# Side-chain replacements in a minibinder against a GntR family regulator

The target is a GntR family transcriptional regulator from Alphaproteobacteria.

Target sequence: MERNGTSSRESTGQRIESALRDDIAAGQLEPGERLDETKLAERFAVSRTPVREALSRLTAQGVLVAGEKRGVRVAQYSREELAQMFEAMQEIESICARLANQRLTLLARAEIEAAQESCKAAAAANDRLAYIHANEALHMSIYRATDNPYIRDLASDFRRKTGPFRAKKLETKADLDASVLSHEELLAKIFSGDSQVAVDGMRKHMTESFMRVLAVNN

Starting binder: MSKRRIKRFKDMFYNYVKEIIENFSPETKKELQEAFDDFDPDDDFDALAKLAKKILKIVEKDKKKKQ

Modelled complex:
């Protein structure tokens, strides 16, 4: 397997970045909330340098936004902006579903199935944060199955922007279980012999996700 | 103007419901149709969010009946 042979060891900045994404997913950092470099440096017991690096990377990803002249805050969007972002995401994810279907290898399918098993395990354990991580891994595996790194990167970069808002739709055990079922239906269509079935399955999945996000965000 | 956008998103929700409507009781089908009939296309995205909430509630209620 070409599991990338990169170091198993995360940098300090990478650990901070991951922790902040988890805080956003857990709802401990809300859309629009300001982040303080000094408080973060104290929290992680580090200098400000790795904090600035983590904040800069999250800003480049669209998870955070730079304030006009002061600090950064968690990205915040109106309902209209979210709607347009999800419409774009629906088109991007539908392209990914079509190409993943057309280019599916046994190895790519195994990767997708393993990510789905992680979703099922997290939902069974009622472990919300583990589910959010597994769900992201599932979508990433579909993007990788397109066999085009530019399409993969386009989809993943855009998906990161909606991360703070998508986490809110996965609050309860029932939400996790419904998400598992939605993924099972979607994957059956992606693994079908018909790329249009895969497209339609992804469009349905994304509309369902969009309605849930719209329903839980201000 | 956002009227065209709101209609496009309402149609997206309608197409979703059409794909799953065969699985619902006649009462649930009527509730879903009424939710769309009551939607004012001159409304805003807050109204669209309320429509999404109503659709999800109706669908969830029907699933509980089948359990």
């Amino acid at each position: 397997m070409e599991r990338n042979g990169t170091s198993s060891r995360e940098s300090t900045g990478q650990r901070i970045e991951s922790a902040l994404r988890d805080d956003i997913a857990a709802g401990q950092l809300e859309p629009g909330e300001r982040l303080d470099e000094t408080k973060l440096a104290e929290r992680f017991a580090v200098s400000r340098t790795p904090v600035r690096e983590a904040l800069s990377r999250l800003t480049a990803q669209g998870v955070l936004v730079a304030g006009e002249k002061r600090g950064v805050r968690v990205a915040q969007y109106s309902r209209e902006e979210l709607a347009q972002m999800f419409e774009a995401m629906q088109e991007i994810e539908s392209i990914c579903a079509r190409l993943a279907n057309q280019r599916l290898t046994l190895l790519a399918r195994a990767e997708i199935e393993a990510a789905q098993e992680s979703c099922k395990a997290a939902a069974a354990a009622n472990d919300r944060l583990a589910y959010i991580h597994a769900n992201e891994a599932l979508h990433m595996s579909i993007y990788r199955a397109t066999d085009n790194p530019y399409i993969r990167d386009l989809a993943s970069d855009f998906r990161r922007k909606t991360g703070p808002f998508r986490a809110k739709k996965l609050e309860t055990k029932a939400d996790l279980d419904a998400s598992v079922l939605s993924h099972e239906e979607l994957l059956a269509k992606i693994f079908s012999g018909d790329s249009q079935v895969a497209v339609d399955g992804m469009r349905k999945h994304m509309t369902e996700s969009f309605m849930r996000v719209l329903a839980v965000n201000n | 103007m956002s009227k065209r956008r709101i209609k496009r998103f309402k149609d997206m929700f309608y197409n979703y419901v059409k794909e799953i409507i065969e699985n619902f009781s006649p009462e649930t089908k009527k509730e879903l149709q009424e939710a769309f009939d009551d939607f004012d296309p001159d409304d805003d995205f807050d109204a669209l969010a309320k429509l999404a909430k109503k659709i999800l509630k109706i669908v969830e209620k029907d699933k509980k009946k089948k359990q």

All structures and effects on binding described here are computed, not measured.

## Step 1: M12L/F45W/L56F

In binder helix 1, M12 rests against target E87, Q90, T207 and F210. In helix 3, F45 covers target R79, E80 and A83, while L56 meets target M211 and R212.

The triple replacement ranks worse than the starting design, which remains the baseline. W45 and F56 keep their predecessors' partners, but L12 retains only T207. That makes the shorter reach of leucine a plausible cause, although this step cannot separate the three changes.

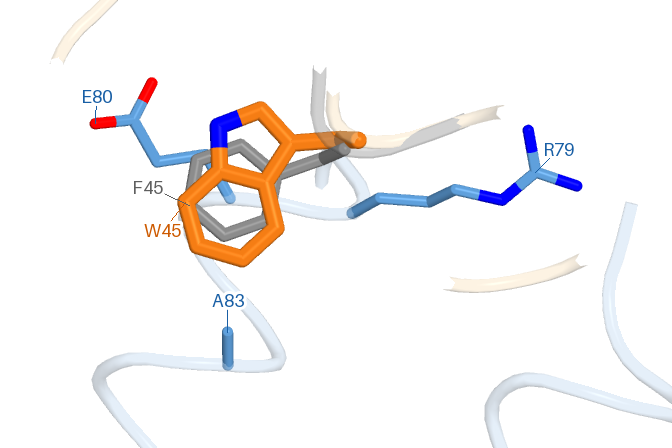
F45W beside target R79, E80 and A83, with the old side chain in gray, the new one in orange and target residues in blue. Each close-up shows one of several predicted models, with close polar atoms joined by dashes; a bond that most other predictions lack is treated as absent in the text.

## Step 2: L48W

Binder L48, in helix 3, makes a hydrophobic contact with target L214.

With tryptophan here, predicted affinity is far lower, so leucine stays. W48 only grazes L214, binder F45 picks up a contact with that residue, and binder A49 loses target R79. The bulky indole probably fits poorly in the leucine's space and disturbs the packing nearby.

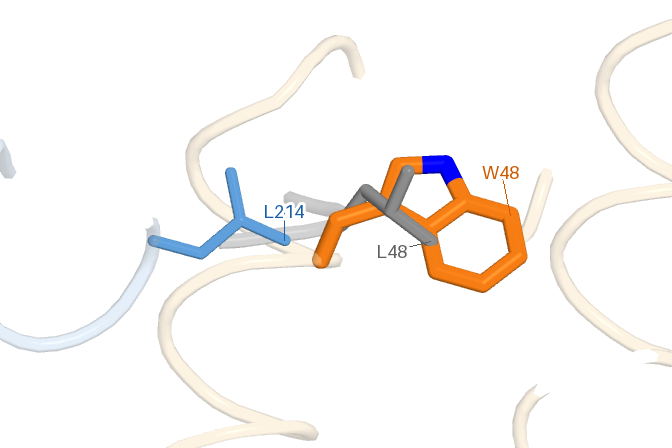
L48W next to target L214.

## Step 3: I20T

I20, in binder helix 1, lies against target K204.

Threonine leaves the prediction essentially unchanged and is not adopted. T20 still touches K204, which suggests that a smaller, more polar side chain can serve this contact about as well.

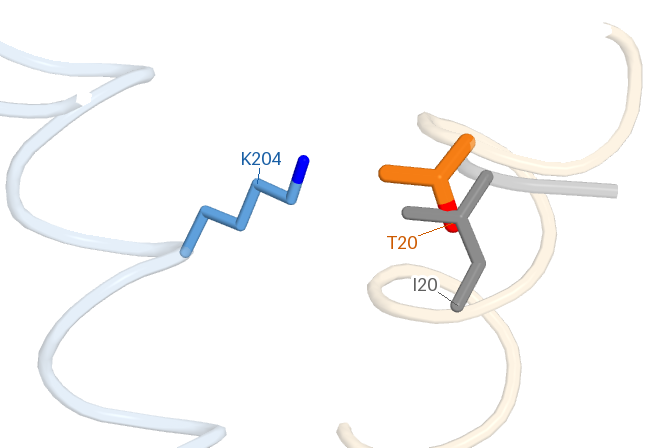
I20T with target K204.

## Step 4: F45W

This time the binder's F45, which sits over target R79, E80 and A83, is replaced alone.

The variant ranks about level with the baseline, and F45 is kept. W45 reaches the same target residues, while binder M12 loses target F210. The larger ring seems to be accommodated without adding anything, so F45W alone is unlikely to explain step 1.

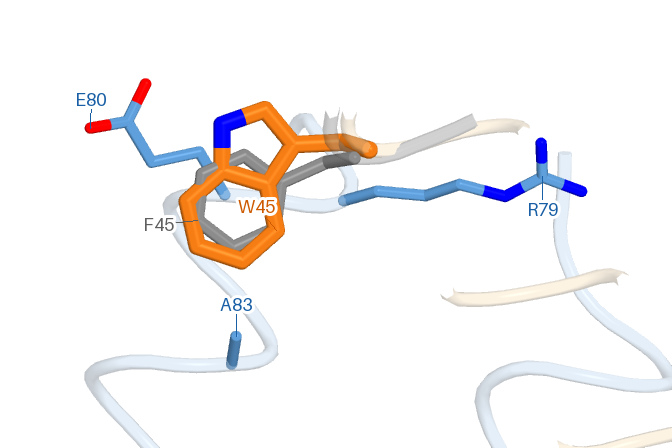
F45W against target R79, E80 and A83.

## Step 5: R8K/F13L/L56D

Binder R8 forms a salt bridge with target E87. Also in helix 1, F13 sits on the target's hydrophobic F210, M211 and L214, and L56 in helix 3 touches target M211 and R212.

This combination comes out far behind in the prediction and is dropped. The binder cannot be placed reliably, so there are no new contacts to read. Lysine preserves the charge at position 8, whereas F13L removes a ring and L56D puts a carboxylate near a methionine. Those two are the likelier culprits on chemical grounds, but neither is isolated.

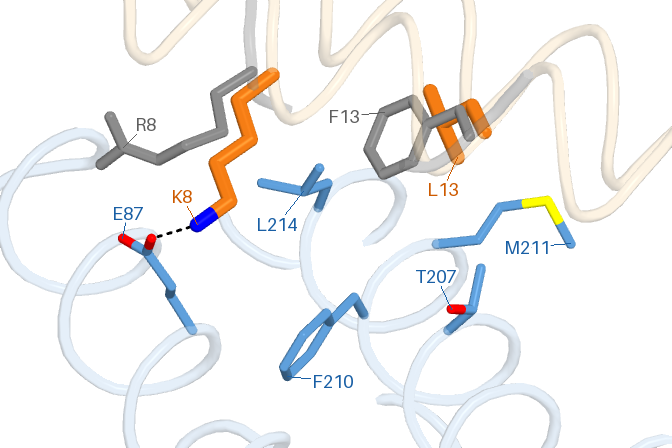
F13L and R8K with target E87, T207, F210, M211 and L214.

## Step 6: F9Y/M12P/F45W

F9, in binder helix 1, nestles among target A83, Q84, E87 and F210. Binder M12 touches target E87, Q90, T207 and F210, and binder F45 covers target R79, E80 and A83.

The variant is predicted to bind worse, leaving the baseline as it is. Y9 keeps only A83, P12 hardly reaches T207, and W45 holds the usual partners. Binder R5 and A49 also lose target Q84 and R79, respectively. Proline may distort the helix, and the tyrosine hydroxyl may be awkward to bury, but their effects cannot be told apart.

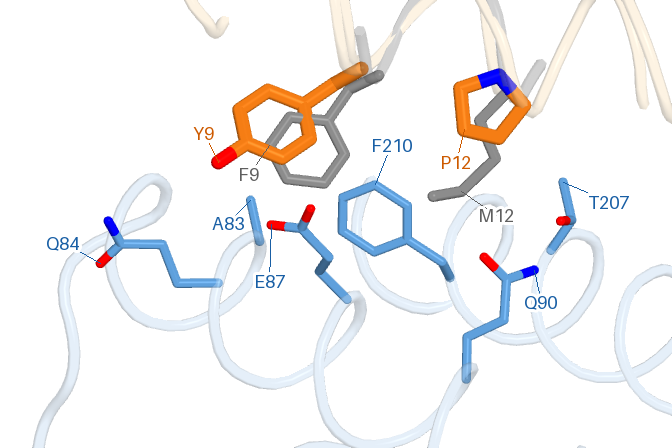
F9Y and M12P among target A83, Q84, E87, Q90, T207 and F210.

## Step 7: S2E

S2, in a loop at the binder's N-terminus, just brushes target E80.

There is no clear change in rank, and serine stays. E2 brings a negative charge close to E80, and binder R5 no longer lies against target Q84. A flexible, exposed terminus can probably absorb the repulsion.

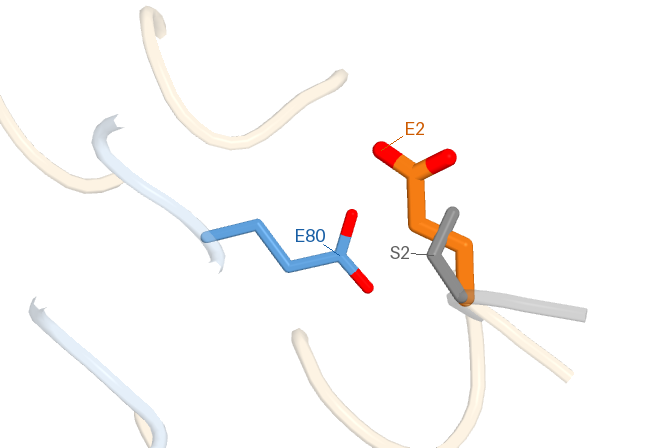
S2E near target E80.

## Step 8: F9W/K18Q/N23G

All three positions are in binder helix 1. F9 contacts target A83, Q84, E87 and F210, while K18 and N23 have no lasting contact with the target.

The design comes out ahead in the prediction and becomes the baseline, with all three replacements. W9 hydrogen bonds to the backbone of target A83 and fits against A83, F86, E87, T207 and F210. Binder S2 gains a hydrogen bond to target E80, and binder R8 and E19 settle against target E87 and K204, respectively. Meanwhile, binder M12 gives up target T207 and F210.

Tryptophan is the likeliest contributor, since it offers a broader ring and an NH donor that phenylalanine lacks. Indirect effects of Q18 and G23 cannot be excluded.

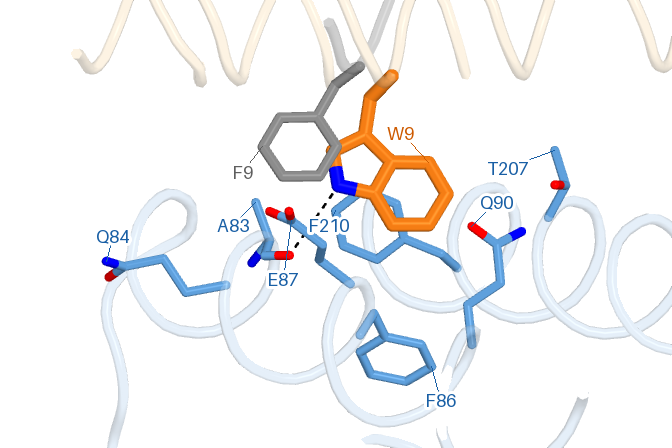
F9W surrounded by target A83, Q84, F86, E87, Q90, T207 and F210.

## Step 9: F45W

In the new baseline, binder F45 still lies across target R79, E80 and A83.

Predicted affinity is about the same with tryptophan, so it is not carried forward. W45 has the same partners, and binder R8 loses its packing against target E87. As in step 4, either aromatic ring appears adequate.

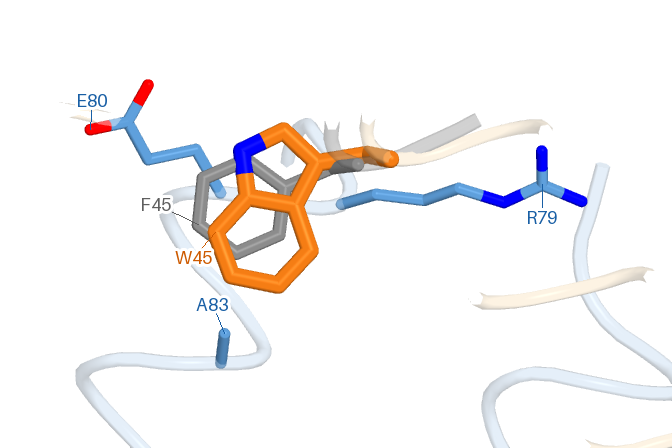
F45W alongside target R79, E80 and A83.

## Step 10: F13K

The binder's F13 now touches target T207, F210, M211 and L214.

Lysine ranks far worse and is rejected. The prediction yields no trustworthy bound arrangement, probably because a charged side chain is costly to bury on this largely nonpolar patch and cannot supply the ring's packing. This single replacement also strengthens the suspicion that F13L contributes to the result in step 5.

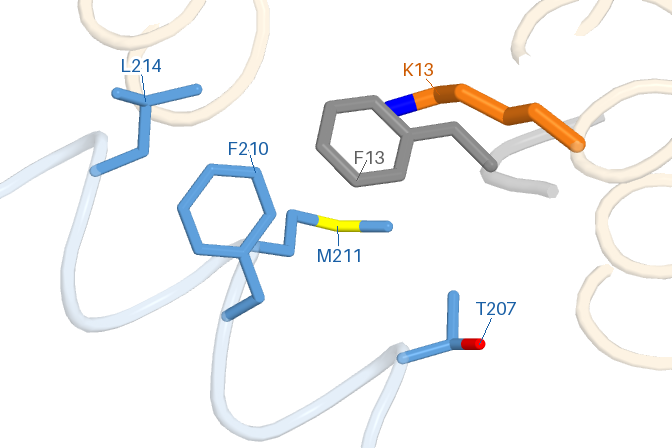
F13K with target T207, F210, M211 and L214, the variant overlaid on the earlier design's pose.

## Step 11: R5I

R5, early in binder helix 1, rests on target A83 and Q84. The salt bridge it makes with target E80 in the starting design is absent from this baseline.

The isoleucine variant is predicted to bind better and takes over as the baseline. I5 contacts target A83, Q84 and E87. Next door, binder R4 gains a salt bridge with E87, and W9 extends its contacts to target Q90. A compact hydrophobic side chain probably suits the alanine and the carbon stems of Q84 and E87 better than a long, flexible arginine does.

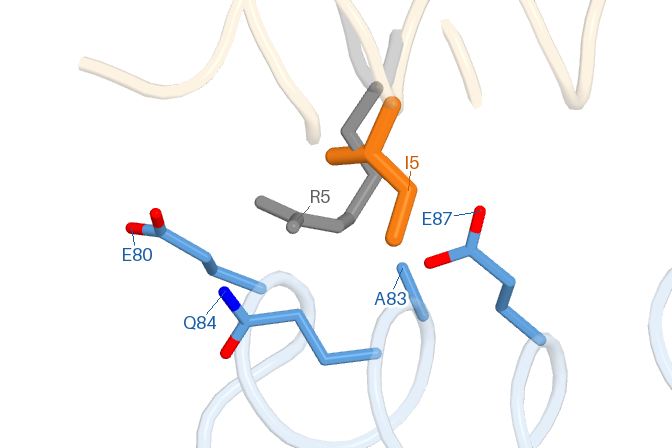
R5I beside target E80, A83, Q84 and E87.

## Step 12: E19Y/A52W/E60S

Binder E19, in helix 1, only skims target K204. In helix 3, A52 sits against target M211, and E60 makes marginal contact with target R212.

The prediction puts this variant far behind, and none of its replacements is kept. Y19 reaches target D200, W52 spreads over target T207, E208 and M211, and S60 has no stable partner. The binder also shifts: its I5 trades target A83 and E87 for E80, and its R4 loses the salt bridge to E87.

A likely reading is that tryptophan acts as a wedge where alanine allows a close approach, gaining local contacts at the expense of distant ones. The other two replacements may share the blame.

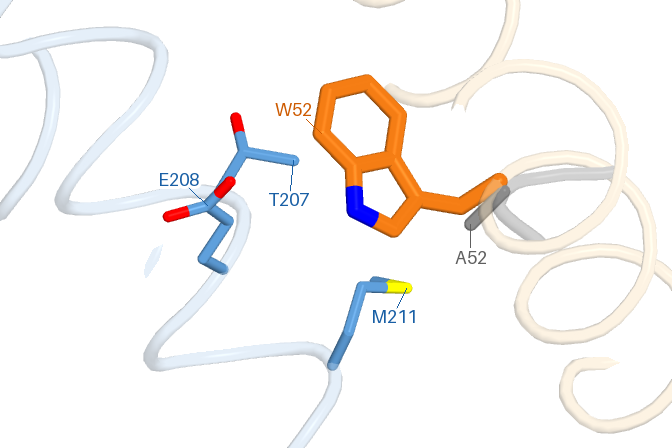
A52W with target T207, E208 and M211, the old binder superimposed on the new pose.

## Step 13: L56F

Binder L56 leans on target M211 and R212.

Phenylalanine ranks about the same, so the baseline keeps leucine. F56 has the same partners. Elsewhere, binder M12 gains target Q90, binder L48 gains target M211, and binder E19 forms a salt bridge with target K204. In exchange, binder F13 loses target T207 and F210, and binder Y16 loses M211. These changes may simply cancel. Together with step 4, this points toward M12L as the problem in step 1, though the baseline here is different.

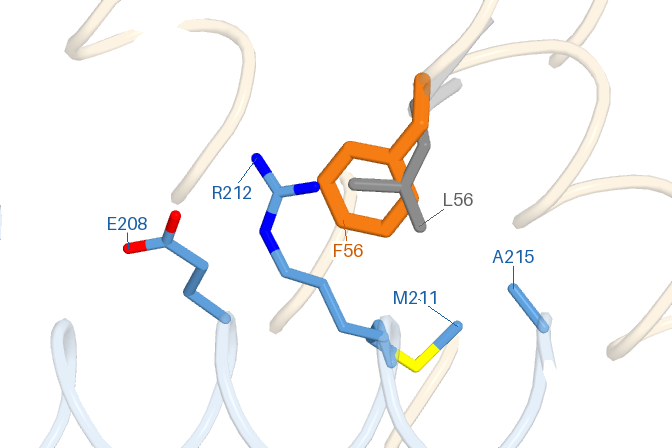
L56F near target E208, M211, R212 and A215.

## Step 14: I20T

In this baseline, binder I20 has only a glancing contact with target K204.

Predicted binding again holds steady, and isoleucine remains. T20 touches K204 just as lightly, while binder M12 gains target R203. Position 20 appears to be peripheral.

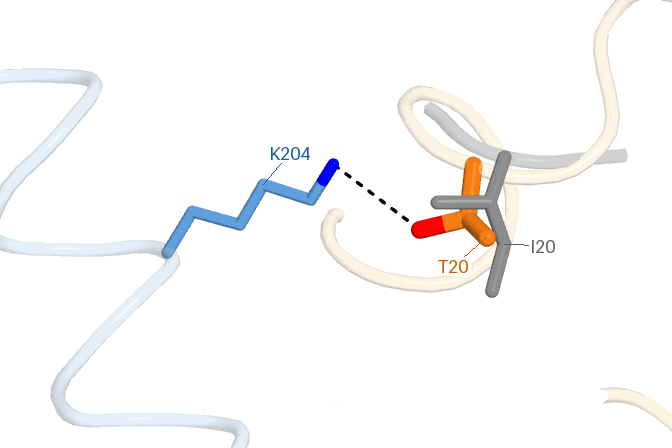
I20T beside target K204.

## Step 15: M12T

Binder M12 is by now only loosely in touch with target Q90, R203 and T207.

The replacement comes out even with the baseline and is not retained. T12 sits against T207, binder Y16 gains a hydrogen bond to target E208, and binder A52 gains target L214. On the other side, binder R4 loses its salt bridge to target E87, and binder R8 loses its packing against E87 and its hydrogen bond to Q90. Methionine may matter less here than in the starting design because W9 now covers much of the same surface.

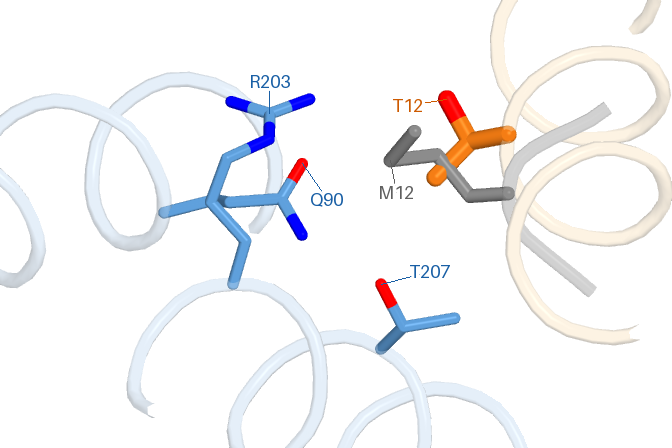
M12T with target Q90, R203 and T207.

## The final design: R5I/F9W/K18Q/N23G

The best design overall is the baseline from step 11. It ranks better than the start, and its interface is predicted with confidence.

Final binder: MSKRIIKRWKDMFYNYVQEIIEGFSPETKKELQEAFDDFDPDDDFDALAKLAKKILKIVEKDKKKKQ

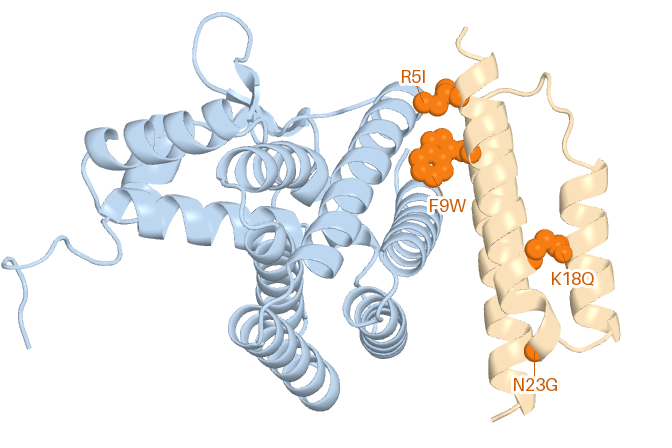
The whole final complex, with the target in pale blue, the binder in pale orange and the side chains that differ from the start as orange spheres.

## What the predictions favor for this target

The predictions favor an aromatic face on binder helix 1. Tryptophan at position 9 spans the target surface from A83 to F210 and donates a backbone hydrogen bond, although it is never tested alone. Binder F13 covers the hydrophobic patch of target F210, M211 and L214, and binder Y16, which is never varied, continues the face toward target K204 and E208. Position 5 does better with isoleucine than arginine. Positive charge fits alongside it, where binder R4 pairs with target E87 and binder R8 with target E87 and E91.

On binder helix 3, the modelled interface uses an aromatic ring at position 45, an aspartate at 46 facing target R79, and small or medium nonpolar residues at 48, 49, 52 and 55 against target M211 and L214. Position 56 accepts leucine or phenylalanine. The replacements tried at binder positions 2 and 20 make little difference, as does threonine at 12 once W9 and I5 are present.

The clearest things to avoid are lysine at binder position 13 and tryptophan at 48. Bulk at 52, aspartate at 56, leucine at 13, tyrosine at 9, and proline or leucine at 12 are also suspect, but appear only in combinations. On this surface, the predictions favor extra contacts only when the rest of the interface stays seated.